The target is a putative DNA-binding ribbon-helix-helix protein from Sulfurisphaera.

Target sequence: MKISIPKEWYEILLKISKDRKVKFNDLVIQIYNSSECLNLQYVEPTKYKNINVECECKDLIKHLKYYLFCLHE

Starting nanobody, numbered sequentially along the chain: QVQLVESGGGLVQTGGSLRLSCAASGRTSSIKAMGWFRQAPGKEREFVSSILWSGGSTFYANSVKGRFTISRDNAKNTVYLQMNSLKAEDTAVYYCAASNLDTEFGYIRQLYDYWGQGTQVTVSS

This is the structural model for those sequences.
């Protein structure tokens, strides 16, 4: 699936994937299935990046937001 | 590995000034950004300021804009935080951090690879 996410979300996820030595797509699937969150400072995004993810994940963007910021919607 | 050592903390009265230093040693050629965070008792660690190696761009939390200045010594792997017009609210442990990423999102703690042990700043009335 193709999704558009804030550029800063992508930078964080990419760094986490590198630090854990996990492929980016595998990390996204792990996040989708996880209840953990990082509680990072949320700032309203202005720049977006299109990414391709091999996942049939309903509401993936909402799961990514929760994981990064502990925010619902 | 990179080691970061903060110095320059201490006790100062409201309205006073301090200059913090952070010296980087080890594999410092990989550093692309450095920054300052602070943590008051019972609070989460918060962003203060950061500086990029390339281009020298600087960033500040709104609470410190106009009062704090981050700078870098080009000949040394050292960054400074000049803190002026200090307030009681500035009392915290100040942590230096370094990142291997050339990122405009330096307020995000997750993007930093190395952290110092912290230096105490206490601002009294």

All structures and binding effects here come from prediction, so they are presumably reasonable guesses, but none has been measured.

## Mutant 1: position 110

The way I read the prediction, leucine in place of Gln110, in the binder's CDR3, is a gain for binding. The glutamine lies against the target's Ile12 and Leu40, while the leucine keeps only Leu40. The benefit may come from taking a polar amide out of hydrophobic surroundings. Leu110 is carried forward.

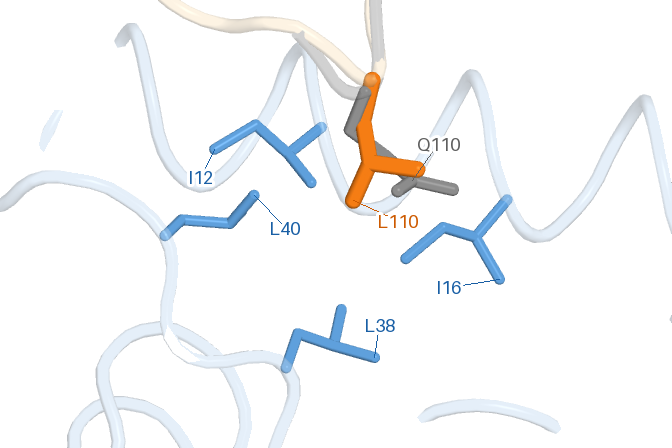
Leucine in place of Gln110 near target Ile12, Ile16, Leu38 and Leu40, with the old side chain gray, the new one orange and target residues blue. Here and below, any dashes link polar atoms that lie close in one sampled model; the discussion ignores those that don't recur across predictions.

## Mutant 2: position 103

The binder bearing tyrosine in place of Thr103, in CDR3, is predicted to engage the target far less tightly than the best design so far. The threonine hydrogen-bonds to the target's Glu11, and the mutant has no reliable pose to compare. The loop as it stands may not accommodate the ring. Thr103 stays.

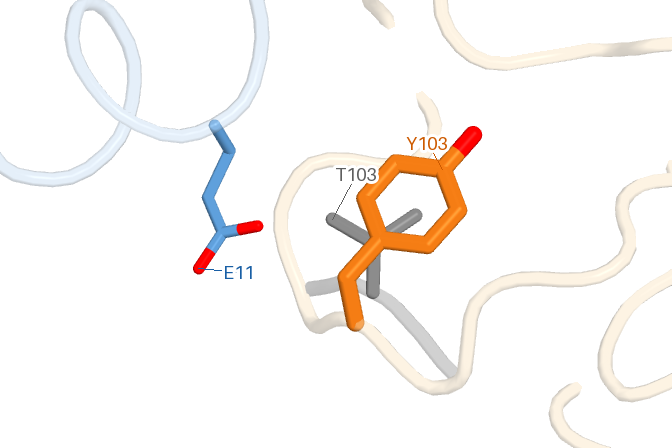
Tyrosine in place of Thr103, with target Glu11.

## Mutant 3: position 104

Here's what serine in place of Glu104 does to this binder: it sharply lowers predicted affinity. This CDR3 glutamate forms salt bridges with the target's Lys7 and Lys47. Serine, short and uncharged, makes no lasting contact, so the lost charge pairing is the likely cause. Glu104 stays.

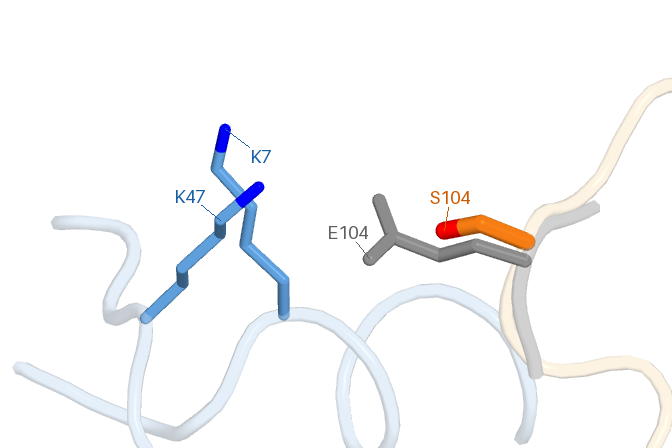
Serine in place of Glu104, with target Lys7 and Lys47.

## Mutant 4: positions 106 and 110

With threonine in place of Gly106 and phenylalanine in place of Leu110, both in CDR3, predicted binding gets better. Neither residue at 106 holds a steady contact. At 110, the leucine rests on the target's Leu40, whereas the ring also reaches Ile12, Lys15 and Ile16.

Nearby, binder Glu104 and Phe105 settle against the target's Lys47, and Ile108 takes over from Tyr107 on the target's Val43. Fuller coverage of the hydrophobic patch is a plausible explanation, but the two substitutions cannot be credited separately. Both are carried forward.

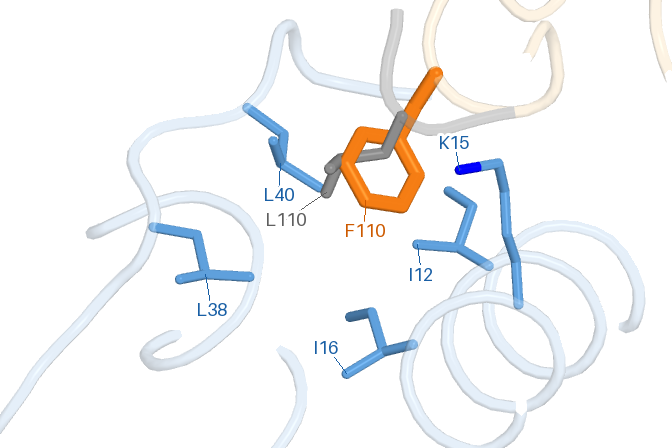
Phenylalanine in place of Leu110, with target Ile12, Lys15, Ile16, Leu38 and Leu40.

## Mutant 5: position 111

The mutant with isoleucine in place of Leu111 is computed to bind far worse than the best design so far. This CDR3 leucine nestles against the target's Glu11, Ile12 and Lys15, and with isoleucine the complex cannot be placed confidently. Since the two are equally large and similarly hydrophobic, branching nearer the backbone may be what spoils the fit. Leu111 stays.

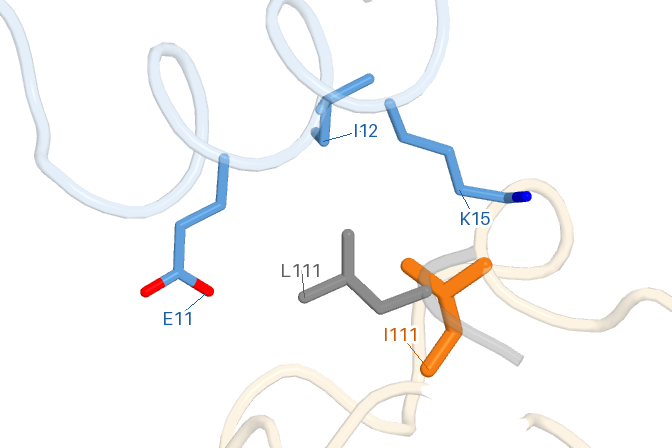
Isoleucine in place of Leu111, with target Glu11, Ile12 and Lys15.

## Mutant 6: positions 103 and 110

With aspartate in place of Thr103 and tyrosine in place of Phe110, the modelled grip on the target loosens greatly, and no dependable pose emerges. Aspartate would put a negative charge beside the target's Glu11, the threonine's hydrogen-bond partner. Tyrosine would add a hydroxyl to a ring lying among the target's Ile12, Ile16 and Leu40. Either could be responsible, and neither is kept.

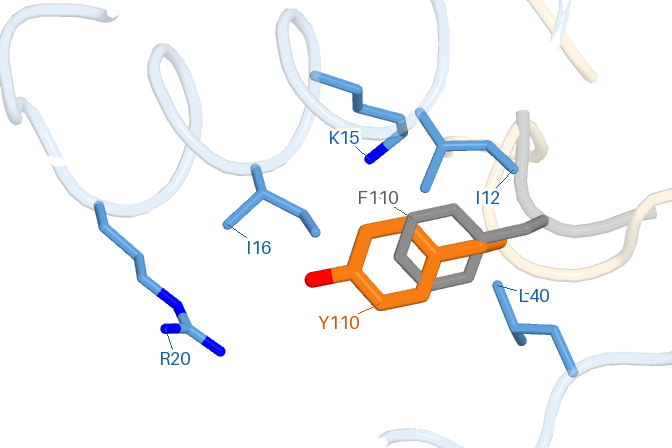
Tyrosine in place of Phe110, with target Ile12, Lys15, Ile16, Arg20 and Leu40.

## Mutant 7: positions 104 and 110

As I see it, serine in place of Glu104 together with tryptophan in place of Phe110 is a large loss for predicted binding. The mutant's position on the target is uncertain. Serine gives up the salt bridges to the target's Lys7 and Lys47, and is already costly alone in mutant 3. The larger ring might crowd Phe110's site, but its own effect is unknown. Both are dropped.

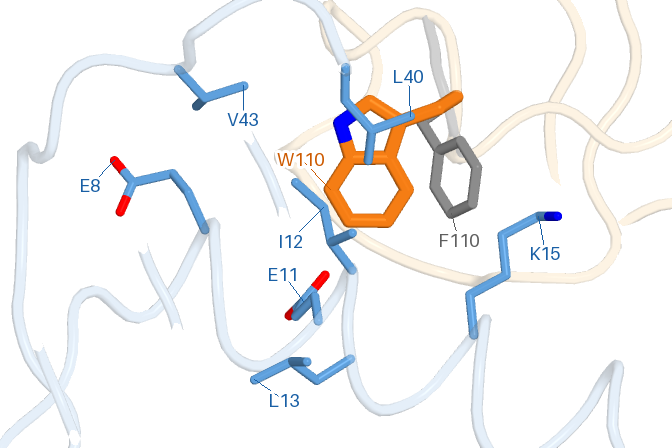
Tryptophan in place of Phe110, laid onto the earlier design's pose, with target residues including Ile12, Lys15, Leu40 and Val43.

## Mutant 8: positions 108 and 111

The binder bearing aspartate in place of Ile108 and tyrosine in place of Leu111 is expected to hold the target much less tightly than the best design so far. No convincing complex forms in the model. Ile108, in CDR3, covers the target's Glu8, Ile12 and Val43, an unwelcoming mix of acid and hydrocarbon for an aspartate. Tyrosine may also be too bulky for Leu111's place against Ile12. The blame cannot be divided, and neither is kept.

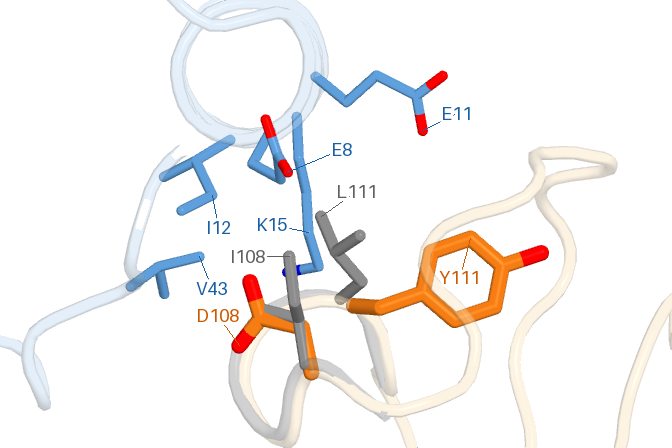
Aspartate in place of Ile108 and tyrosine in place of Leu111, laid onto the earlier design's pose, with target Glu8, Glu11, Ile12, Lys15 and Val43.

## Mutant 9: position 110

Here's what methionine in place of Phe110 does: it lowers predicted affinity. Methionine still touches the target's Ile12 and Leu40 but lets go of Lys15 and Ile16. Binder Tyr107 and Arg109 pick up the target's Val43 and Leu40, respectively, while Phe105 leaves Lys47 and Ile108 leaves Val43. A flexible chain apparently fills this patch less well than the flat ring. Phe110 stays.

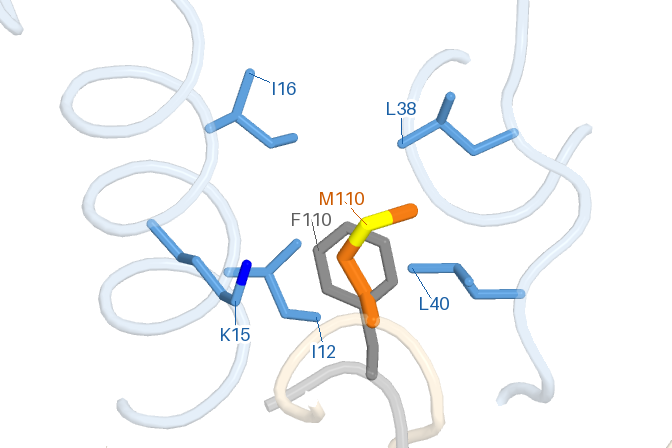
Methionine in place of Phe110, with target Ile12, Lys15, Ile16, Leu38 and Leu40.

## Mutant 10: position 105

When it comes to leucine in place of Phe105, in CDR3, computed binding gets much worse. Leucine keeps the ring's contacts with the target's Lys7, Glu8 and Glu11, but not with Lys47. Binder Tyr107 gains a hydrogen bond to Glu8, yet Thr103 loses its bond to Glu11, and Glu104 loses both its salt bridge to Lys7 and its packing against Lys47. The ring seems to brace its neighbors, and it stays.

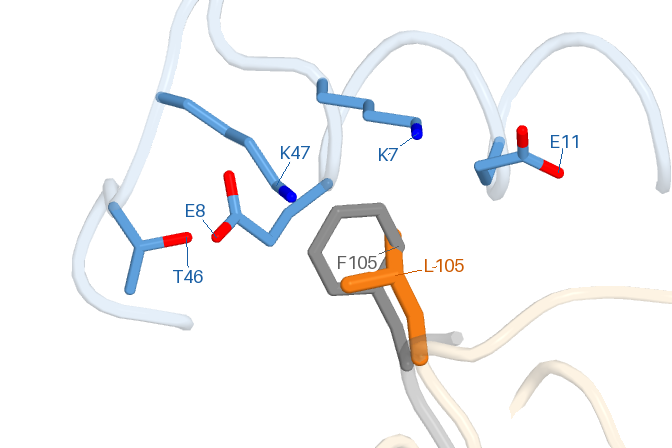
Leucine in place of Phe105, with target Lys7, Glu8, Glu11, Thr46 and Lys47.

## Mutant 11: positions 107 and 109

The mutant with aspartate in place of both Tyr107 and Arg109 is judged far worse in predicted binding than the best design so far. It has no trustworthy pose. In CDR3, Tyr107 only grazes the target's Glu8 and Thr46, and Arg109 only brushes Gln41, so lost contacts hardly explain the result. Added negative charge near Glu8, or a changed loop shape, might. Both are dropped.

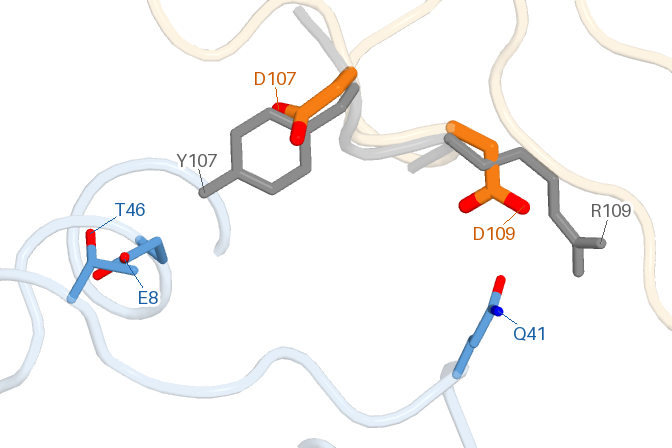
Aspartates in place of Tyr107 and Arg109, laid onto the earlier design's pose, with target Glu8, Gln41 and Thr46.

## Mutant 12: position 103

With lysine in place of Thr103, the predicted grip slackens severely. Lysine could in principle replace the threonine's hydrogen bond to the target's Glu11 with a salt bridge, but the model finds no secure pose. The contacts do not say why, and an opposite charge nearby is evidently no guarantee. Thr103 stays.

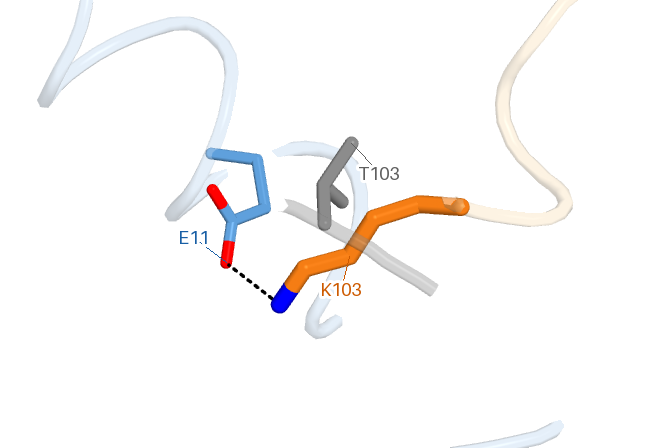
Lysine in place of Thr103, with target Glu11.

## Mutant 13: position 57

The way I see it, glycine in place of Ser57 is a non-event for predicted binding. This position is in CDR2, and neither residue makes a sustained contact with the target, so there is presumably little to gain or lose. The substitution is not carried forward.

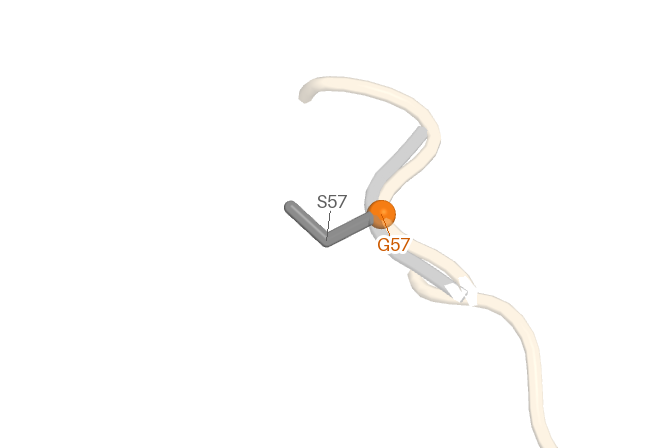
Glycine in place of Ser57, with no target residue close enough to be drawn.

## Mutant 14: position 103

The binder bearing tyrosine in place of Thr103 is predicted to engage the target more tightly than the best design so far. The threonine's hydrogen bond to the target's Glu11 gives way to a ring lying against that residue. The backbone at binder Glu104 and Phe105 now hydrogen-bonds to Glu11, apparently outweighing the closer approach of Glu104's like charge.

The same substitution is a large predicted loss in mutant 2. The binder has since acquired Thr106 and Phe110, which may seat the loop in a way that suits the ring. Tyr103 is carried forward.

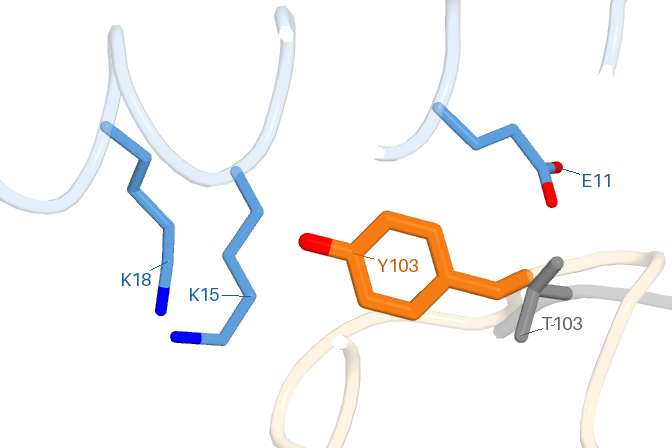
Tyrosine in place of Thr103, with target Glu11, Lys15 and Lys18.

## Mutant 15: positions 104 and 110

Here's what serine in place of Glu104 and asparagine in place of Phe110 do together: they cut modelled affinity steeply. No reliable pose remains. Serine again removes the charge that pairs with the target's Lys7 and Lys47. Asparagine offers a small polar amide where the ring covers the target's Ile12, Lys15, Ile16 and Leu40. Both plausibly hurt, though their shares are unknown, and neither is kept.

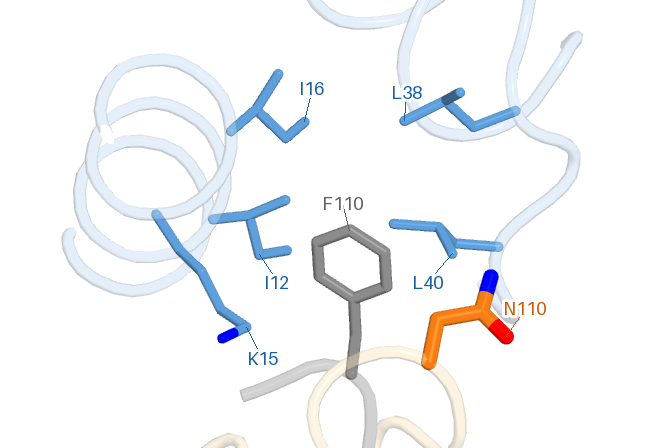
Asparagine in place of Phe110, with target Ile12, Lys15, Ile16, Leu38 and Leu40.

## Mutant 16: positions 104 and 113

Now, with aspartate in place of Glu104 and lysine in place of Asp113, predicted binding gets far worse, and the pose is unresolved. Aspartate keeps the charge at 104 but may be too short to bridge the target's Lys7 and Lys47. Asp113, in CDR3, forms salt bridges with the target's Lys15 and Lys18, despite sitting near Asp19. Lysine there could turn those attractions into repulsions. The effects cannot be separated, and both substitutions are dropped.

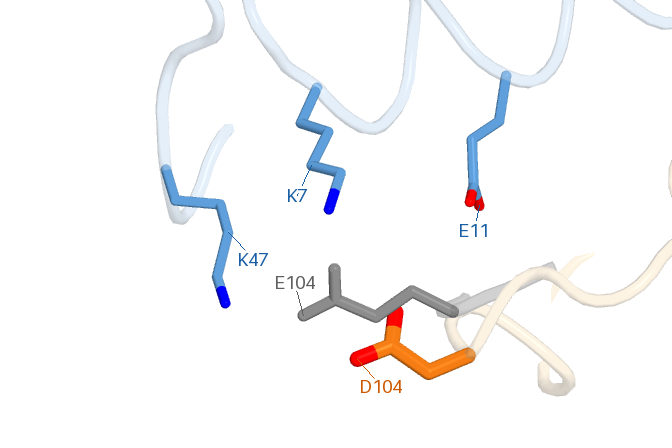
Aspartate in place of Glu104, laid onto the earlier design's pose, with target Lys7, Glu11 and Lys47.

## Mutant 17: position 104

The mutant with tyrosine in place of Glu104 is computed to be a far weaker binder than the best design so far. It finds no well-defined place on the target. Tyrosine would remove the like charge near the target's Glu11, but also the salt bridges to Lys7 and Lys47. Together with the serine result, this suggests the site needs an acid. Glu104 stays.

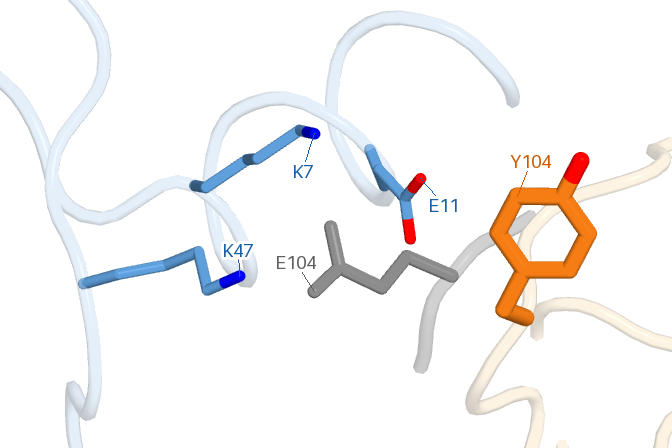
Tyrosine in place of Glu104, laid onto the earlier design's pose, with target Lys7, Glu11 and Lys47.

## Mutant 18: positions 108 and 113

With phenylalanine in place of Ile108 and tyrosine in place of Asp113, the expected grip loosens drastically, leaving no credible pose. Phenylalanine is hydrophobic but may not fit the isoleucine's space against the target's Glu8, Ile12 and Val43. Tyrosine cannot replace the salt bridges to the target's Lys15 and Lys18. Either might account for the loss, and neither is kept.

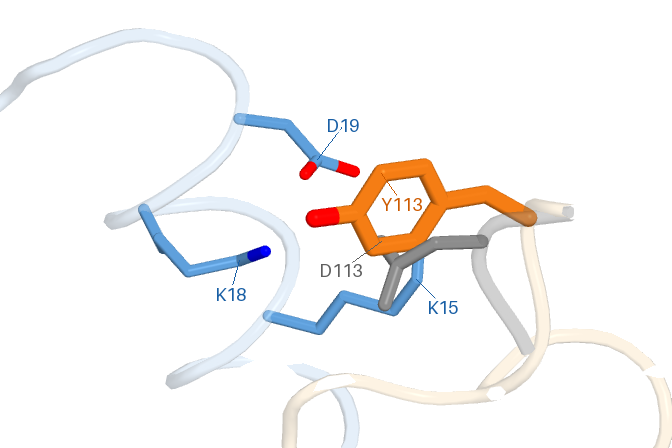
Tyrosine in place of Asp113, laid onto the earlier design's pose, with target Lys15, Lys18 and Asp19.

## The final design

The best design overall is mutant 14, with tyrosine in place of Thr103, threonine in place of Gly106 and phenylalanine in place of Gln110. It is predicted to bind far better than the starting nanobody, through a confidently modelled interface.

Final sequence: QVQLVESGGGLVQTGGSLRLSCAASGRTSSIKAMGWFRQAPGKEREFVSSILWSGGSTFYANSVKGRFTISRDNAKNTVYLQMNSLKAEDTAVYYCAASNLDYEFTYIRFLYDYWGQGTQVTVSS

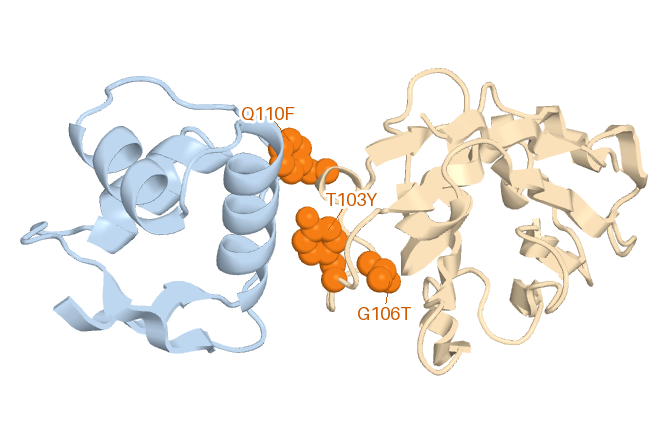
The whole final complex, with the target pale blue, the binder pale orange and the side chains that differ from the start as orange spheres.

## What this target wants

The predictions favor a CDR3 that lays hydrophobic side chains along the target's helix from Lys7 to Ile16 and onto Leu40 and Val43. Phenylalanine is preferred at binder position 110, over Ile12, Ile16 and Leu40, and at 105, between the helix and Lys47. Leucine suits 111, and Ile108 completes the cover around Ile12, though it is only ever replaced alongside another residue.

Acids flank this core. Binder Glu104 pairs with the target's Lys7 and Lys47, and Asp113 with Lys15 and Lys18, with firmer evidence for Glu104. Against the target's Glu11, tyrosine is favored at 103, but only in the loop that carries Thr106 and Phe110.

The predictions argue against neutralizing Glu104, exchanging either phenylalanine for an aliphatic side chain, or putting lysine at 103 or even isoleucine at 111. Every mutant that adds an aspartate to CDR3 also fares badly, though always with a second substitution. Overall, they favor closely fitting hydrophobic shapes in the middle and negative charges placed where they can reach the target's lysines.